# Designing a minibinder for a DNA repair photolyase

The target is a DNA repair photolyase from Actinomycetes.

Target sequence: MVKVNAGALVRLELAHPRWAGEAVAMGTNTDPYQRAEGKYRLMREIIAALRDRANPFSVLTKGTLILRDLDLLRQAAEVAPVSVAVSLGSLQEQVWRAVEPGAPSPLRRLDVVRRLADAGVGCSVMMAPILPGLSDTPEQLDETVAALVGAGATSITPLVLHLRPGAREWYHAWLSRERPELLPLYERLYRNGAYAPKSYQDGVVERVRAAQRRHGMRTPREGTGFRIAGEERVPEGSGQLALL

Starting binder: MPEERKLTVSDDDGDDIVLIFKRFKVKFDGEDYPVILIFFGDVDDDDDEIDDDDEPFLEAYLKQIADN

The two are predicted to dock like this:
């Protein structure tokens, strides 16, 4: 069988009479720019196809390899709404080494934000995971927000650690070795499941919003409705979503 | 309404990579916005369901997209 180029297949799909210019989102199940995933080689073809059709799109990534495609992203942004969402939960090196061993350092991801912004590509940040007792103080959150604003991020979405089964066990082992004094806090926050209590999450979100206001970044307005309608659940992806 | 399309691409190393196009409607500020998610999967993956534990991150991300 003859190999078929991903760009040609995407172009055929975009050319379908029922395609109405719907926004495309990539990176929700697997980060296409993680080095261990061979999928980053396909991204140039896909982005070029979207650019050529002036089709809006967004990419969610932790990977610095997205900078290889900055030329295409800039070109696409000239003809359609294009954004990149960078995941960056904290600036602390020790936290990064413990909970994101396959991801670039916080400073390298901050550089991705800066270079995207400088090229005129809208860059938002998923500030996730925020780790109770490790990266959730007002001072720590202010430092992170200040760095993101200074790098040119257009928006910040804070998310508290989502402690899934599987990840819960290795995180507990890590805490037991490195920060055993935090075990009672995590027992209290996560005793009813993978989510911390709403009151704790709302407090963290407000600390981030206050930092955004101090540094001159707009915050979301209250009352904006949002839900996924008519959807099937997005399948569980690689480790990018595992700690959220 | 939502349609799923699977496209298989073979790279030069001979590995098949599946592009899965799933159509979603994102309700934002009282209006429906169609969004196409592209998933990168393996031929043998069963990925029909969002884990309840992943849903808040996806919702936050899609809200960010819809909000510009």
């Amino acid at each position: 069988m003859v190999k078929v180029n991903a760009g040609a297949l995407v172009r055929l799909e975009l050319a379908h009479p029922r395609w109405a210019g719907e926004a495309v989102a990539m990176g929700t199940n697997t980060d296409p720019y993680q080095r261990a995933e061979g999928k980053y080689r396909l991204m140039r073809e896909i982005i070029a196809a979207l650019r050529d059709r002036a089709n809006p799109f967004s990419v969610l990534t932790k990977g610095t390899l997205i900078l290889r495609d900055l030329d295409l992203l800039r070109q696409a942004a000239e003809v359609a709404p294009v954004s990149v969402a960078v995941s960056l939960g904290s600036l602390q090196e020790q936290v990064w080494r413990a909970v994101e061993p396959g991801a670039p350092s916080p400073l390298r991801r901050l550089d991705v934000v800066r270079r995207l912004a400088d090229a005129g590509v809208g860059c938002s940040v998923m500030m996730a995971p925020i780790l109770p007792g490790l990266s959730d103080t007002p001072e720590q959150l202010d430092e992170t927000v200040a760095a993101l604003v200074g790098a040119g991020a257009t928006s910040i979405t804070p998310l508290v650690l989502h402690l899934r089964p599987g990840a819960r066990e290795w995180y507990h082992a890590w805490l037991s070795r490195e920060r055993p004094e935090l075990l009672p806090l995590y027992e209290r926050l996560y005793r009813n499941g993978a989510y911390a209590p709403k009151s704790y999450q709302d407090g963290v979100v407000e600390r981030v919003r206050a930092a955004q206001r101090r540094h001159g970044m707009r915050t979301p307005r209250e009352g904006t409705g949002f839900r996924i309608a008519g959807e099937e659940r997005v399948p569980e992806g690689s480790g990018q979503l595992a700690l959220l | 309404m939502p349609e799923e399309r699977k496209l298989t691409v073979s790279d030069d190393d001979g590995d098949d990579i599946v592009l899965i196009f799933k159509r979603f409607k994102v309700k934002f500020d009282g209006e429906d916005y169609p969004v196409i998610l592209i998933f990168f999967g393996d031929v043998d993956d069963d990925d029909d369901e969002i884990d309840d534990d992943d849903e808040p991150f996806l919702e936050a991300y899609l809200k960010q997209i819809a909000d510009n």

All structures and binding outcomes here are predictions from modeled interfaces, not measurements.

## The binder's helix

Does changing binder lysine 63 to serine weaken the interaction?

Prediction: No, it is essentially unaffected. Lys63 rests against target Phe226, while serine finds no steady partner. The binder shifts and gains a salt bridge from its Asp12 to target Arg41, which may compensate. The starting design remains the baseline, the best design so far.

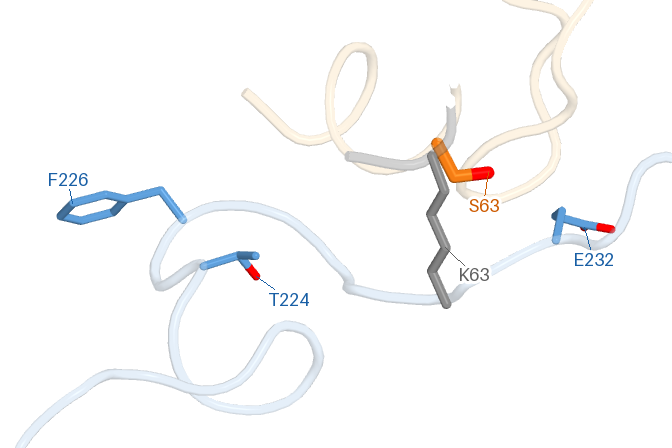
Lysine 63 to serine near target Thr224, Phe226 and Glu232, with the old side chain gray, the new one orange and target residues blue. Throughout, dashed lines are the polar contacts of just the one model drawn; the text counts only contacts that most of the models share.

Does the mutant with binder proline 56 changed to alanine hold the target more tightly?

Prediction: Seemingly yes. Proline lies against target His162 and Tyr195; in the shifted pose, alanine meets target Leu159 instead. Alanine suits both a helix and a nonpolar neighbor, which may explain the gain. This mutant becomes the baseline.

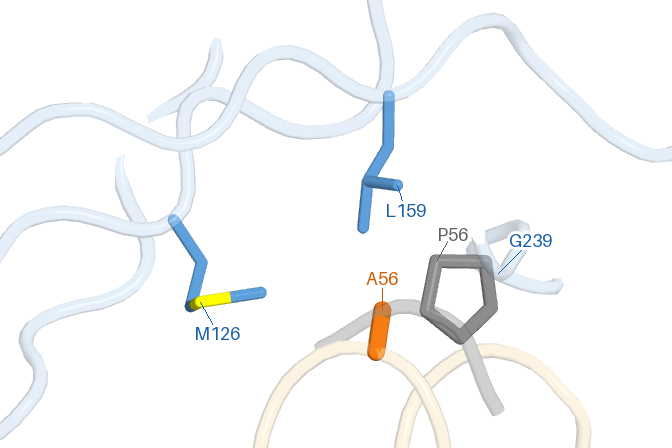
Proline 56 to alanine near target Met126, Leu159 and Gly239, with the old binder laid onto the new pose.

Is the mutant with binder glutamate 59 changed to alanine worse at binding than the baseline?

Prediction: Yes, far worse. Glu59 leans on target Phe226, a contact alanine loses, and the binder moves. Even a charged side chain has carbons that can cover an aromatic ring, so reach probably matters here. Glu59 stays.

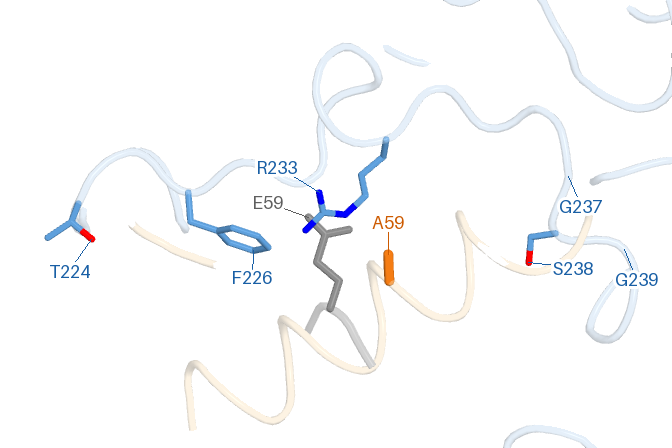
Glutamate 59 to alanine, with target residues including Thr224, Phe226 and Arg233.

## The strands and the helix

Does changing binder lysine 22 to methionine improve or worsen binding?

Prediction: It worsens it greatly. Lys22, on the second strand, only grazes target Trp19, and methionine has no lasting contact. The pose shifts and binder Arg23 also leaves Trp19, but the contacts do not clearly explain so large a loss. Lys22 stays.

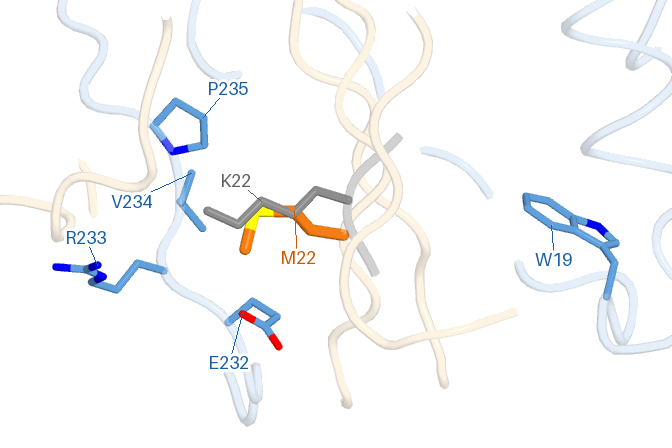
Lysine 22 to methionine, with target residues including Trp19, Glu232 and Arg233.

Is there any binding penalty from changing binder glutamate 3 to methionine?

Prediction: Yes, a large one. Glu3, on the first strand, just brushes target Trp19, while methionine settles on nothing. As the binder moves, its Phe21 loses Trp19 and its Asp12 loses target Gly38 and Arg41. The damage may be indirect, and the change is dropped.

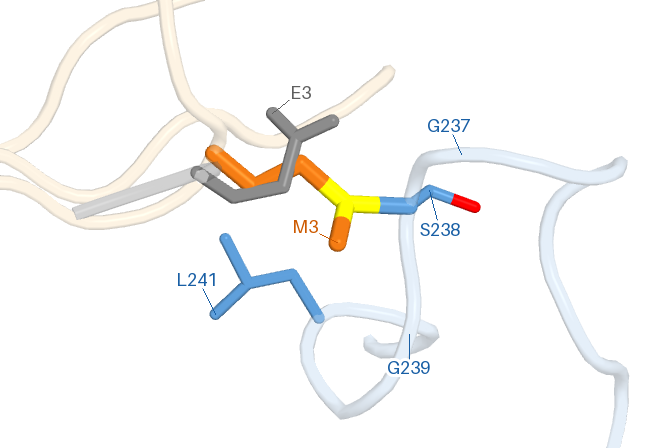
Glutamate 3 to methionine near target Gly237, Ser238, Gly239 and Leu241.

Does changing binder aspartate 11 to alanine, together with alanine 56 to glycine, help or hurt?

Prediction: It hurts badly. On the first strand, Ala11 loses the contact Asp11 makes with target Gly38. Gly56 gives up target Leu159 and only skims His162 and Tyr195 in a shifted pose. Glycine may also loosen the helix, but neither change can be blamed alone. Both are dropped.

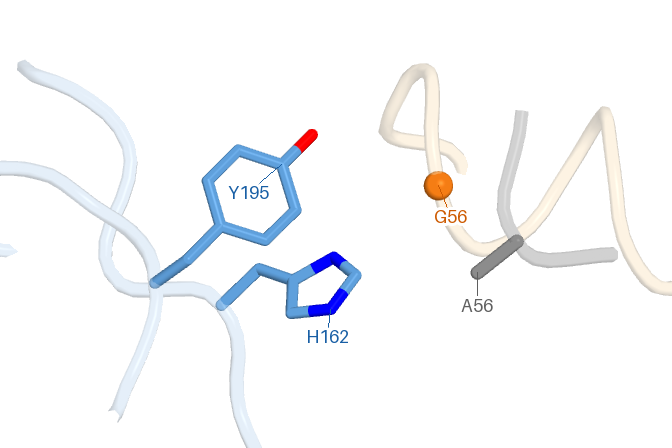
Alanine 56 to glycine near target His162 and Tyr195, with the old binder laid onto the new pose.

Does changing binder aspartate 52 to lysine, together with isoleucine 65 to phenylalanine, weaken the interaction?

Prediction: No, it tightens. Asp52, at the start of the helix, hydrogen-bonds to target His162 and Tyr195 and pairs with Arg164; lysine keeps only packing against Tyr195. At the far end, Ile65 hardly reaches target Ala23, whereas phenylalanine rests on Ala23, Pro56 and Pro81. The ring may cover this nonpolar patch better, though the two effects cannot be separated. Both changes enter the baseline.

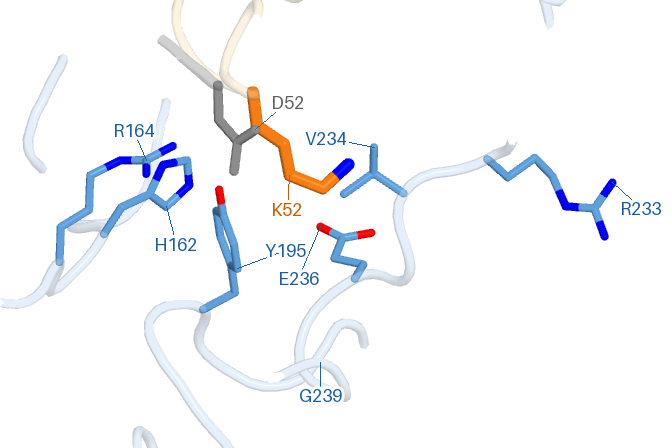
Aspartate 52 to lysine, with target residues including His162, Arg164 and Tyr195.

## The loops and the first strand

Does the mutant with binder proline 2 changed to leucine hold the target more tightly?

Prediction: Seemingly not; its grip stays similar. Neither residue at this loose end of the chain steadily touches the target, so leucine presumably has nothing to bury itself against. Pro2 stays.

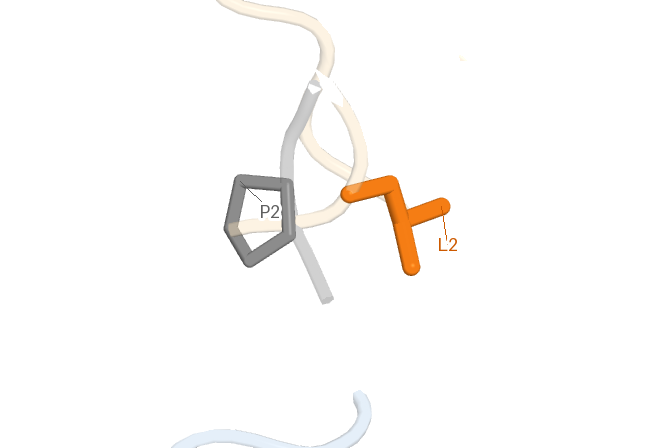
Proline 2 to leucine, with no target residue close enough to draw.

Is the mutant with binder aspartate 51 changed to threonine worse at binding than the baseline?

Prediction: No, they are comparable. Asp51, in the loop before the helix, forms a salt bridge with target Arg164, which threonine barely reaches. The charge pair seems dispensable, perhaps because water competes for it. The baseline is unchanged.

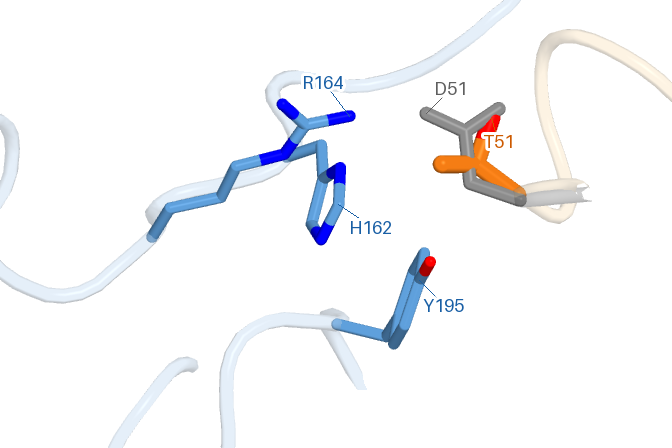
Aspartate 51 to threonine near target His162, Arg164 and Tyr195.

Does changing binder leucine 7 to glutamate, together with threonine 8 to asparagine, improve or worsen binding?

Prediction: It worsens it sharply. Leu7 lies against target Glu13, while Glu7 meets Leu9 in a shifted pose. Thr8 and Asn8 both make only glancing contact. A charge beside a leucine is a poor match, and asparagine favors strands less than threonine, so either could contribute. Neither is kept.

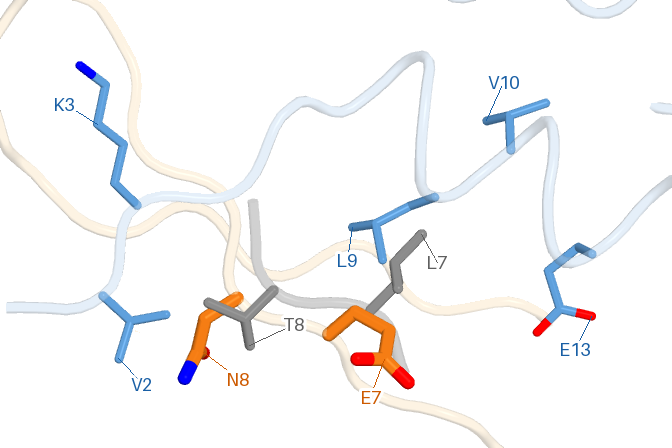
Leucine 7 to glutamate and threonine 8 to asparagine, with target residues including Leu9, Val10 and Glu13.

Is there any binding penalty from changing binder aspartate 29 to tryptophan?

Prediction: Yes, a heavy one. Both residues in this loop keep a backbone hydrogen bond with target Thr224. Tryptophan spreads over target Arg221, Gly223 and Thr224 but cannot form aspartate's salt bridge with Arg221. Charge seems to matter more than bulk here, so Asp29 stays.

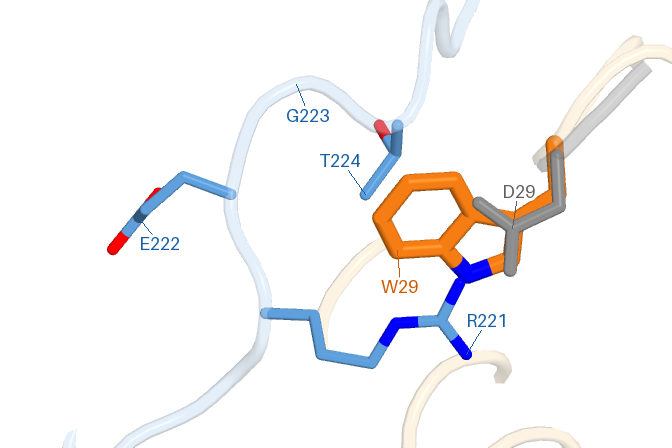
Aspartate 29 to tryptophan near target Arg221, Glu222, Gly223 and Thr224.

## The third strand and the helix

Does changing binder phenylalanine 40 to glutamine help or hurt?

Prediction: It hurts greatly. Phe40, on the third strand, nestles among target Pro32, Lys39, Leu42, Met43 and Ile46. Glutamine keeps only Lys39, adding a hydrogen bond to it. That is probably poor payment for vacating a largely nonpolar pocket. Phe40 stays.

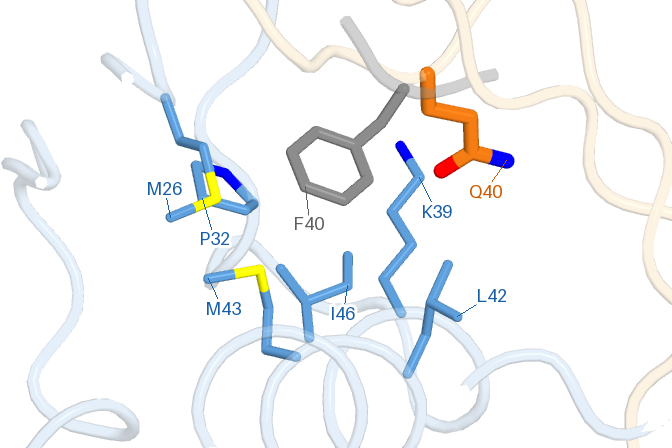
Phenylalanine 40 to glutamine among target Met26, Pro32, Lys39, Leu42, Met43 and Ile46.

Does changing binder tyrosine 61 to methionine weaken the interaction?

Prediction: No, it strengthens it. Tyr61, in the helix, touches target Ala23, Ala25, Phe57 and Ser58 and hydrogen-bonds to the backbone of Val24 and Phe57. Methionine keeps only Ser58, but binder Phe65 now reaches target Phe57 and Val82. The slimmer, flexible side chain may give that ring room to settle. This mutant becomes the baseline.

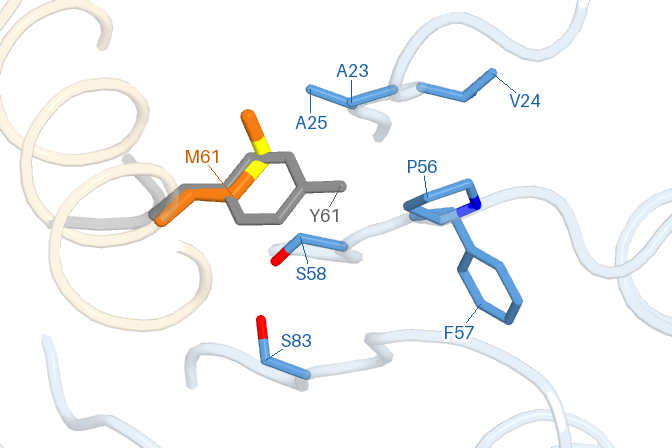
Tyrosine 61 to methionine, with target residues including Ala23, Ala25, Phe57 and Ser58.

Does the mutant with binder phenylalanine 40 changed to leucine hold the target more tightly?

Prediction: Seemingly not; its grip loosens. In this baseline, Phe40 presses on target Met26, Pro32, Met43 and Ile46, with a backbone hydrogen bond to Asn29. Leucine only skims the pocket. Taken with the glutamine mutant, this suggests the site needs size as well as nonpolar character. Phe40 stays.

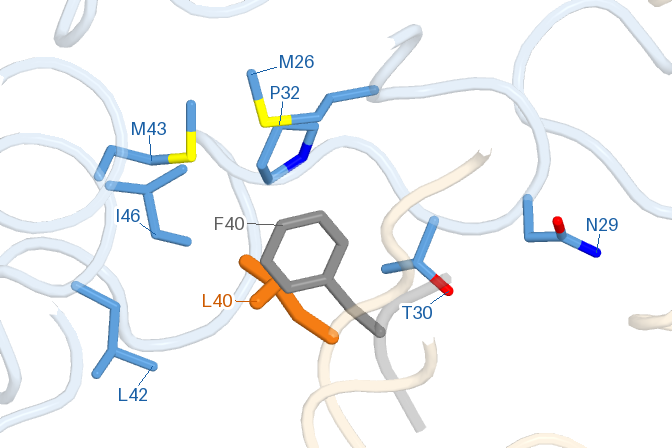
Phenylalanine 40 to leucine, with target residues including Met26, Pro32, Met43 and Ile46.

Is the mutant with binder alanine 56 changed to arginine worse at binding than the baseline?

Prediction: No, they are about equal. Both residues touch target Leu159, although binder Asp51 loses its salt bridge with target Arg164. Arginine also suits a helix, and its extra length seems to add nothing. Ala56 stays.

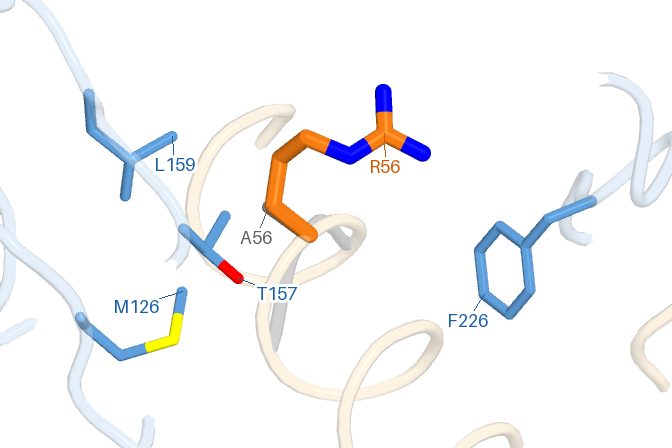
Alanine 56 to arginine near target Met126, Thr157, Leu159 and Phe226.

## What this target wants

The best design carries four changes: aspartate 52 to lysine, proline 56 to alanine, tyrosine 61 to methionine and isoleucine 65 to phenylalanine. It is predicted to bind far better than the start, with a confidently modeled interface.

Final binder: MPEERKLTVSDDDGDDIVLIFKRFKVKFDGEDYPVILIFFGDVDDDDDEIDKDDEAFLEAMLKQFADN

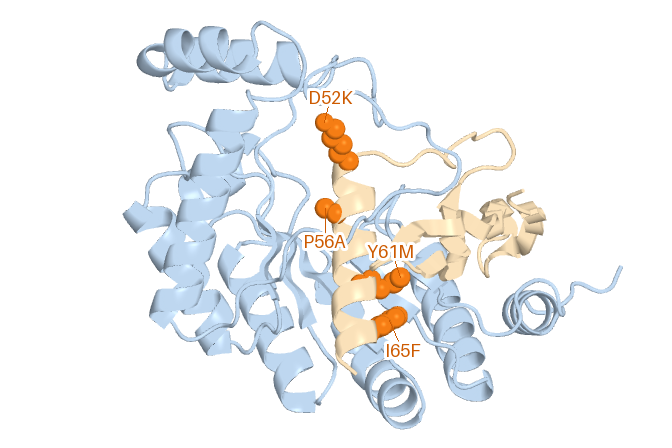
The final complex, with the target pale blue, the binder pale orange and the changed side chains as orange spheres.

The predictions favor a large aromatic residue at binder position 40, filling the pocket of target Met26, Pro32, Met43 and Ile46. Nearby, binder Ile36 and Ile38, never varied, pair backbone to backbone with target Ala23 and Ala25.

Along the binder's helix, they favor alanine or arginine at 56 against target Leu159, and glutamate's reach at 59 against target Phe226. Flexible methionine at 61 suits a phenylalanine at 65 that covers target Pro56, Phe57, Pro81 and Val82; that phenylalanine is tested only together with Lys52. Binder Asp29 is worth keeping opposite target Arg221, whereas positions 2, 51 and 63 tolerate the changes tried.

The predictions argue against shrinking binder residues 40 or 59, replacing the charged residues at 3 or 22 with methionine, and the paired changes at 7 and 8 or at 11 and 56. More contacts at one position do not ensure better predicted binding, and even a residue with little contact can matter to the pose.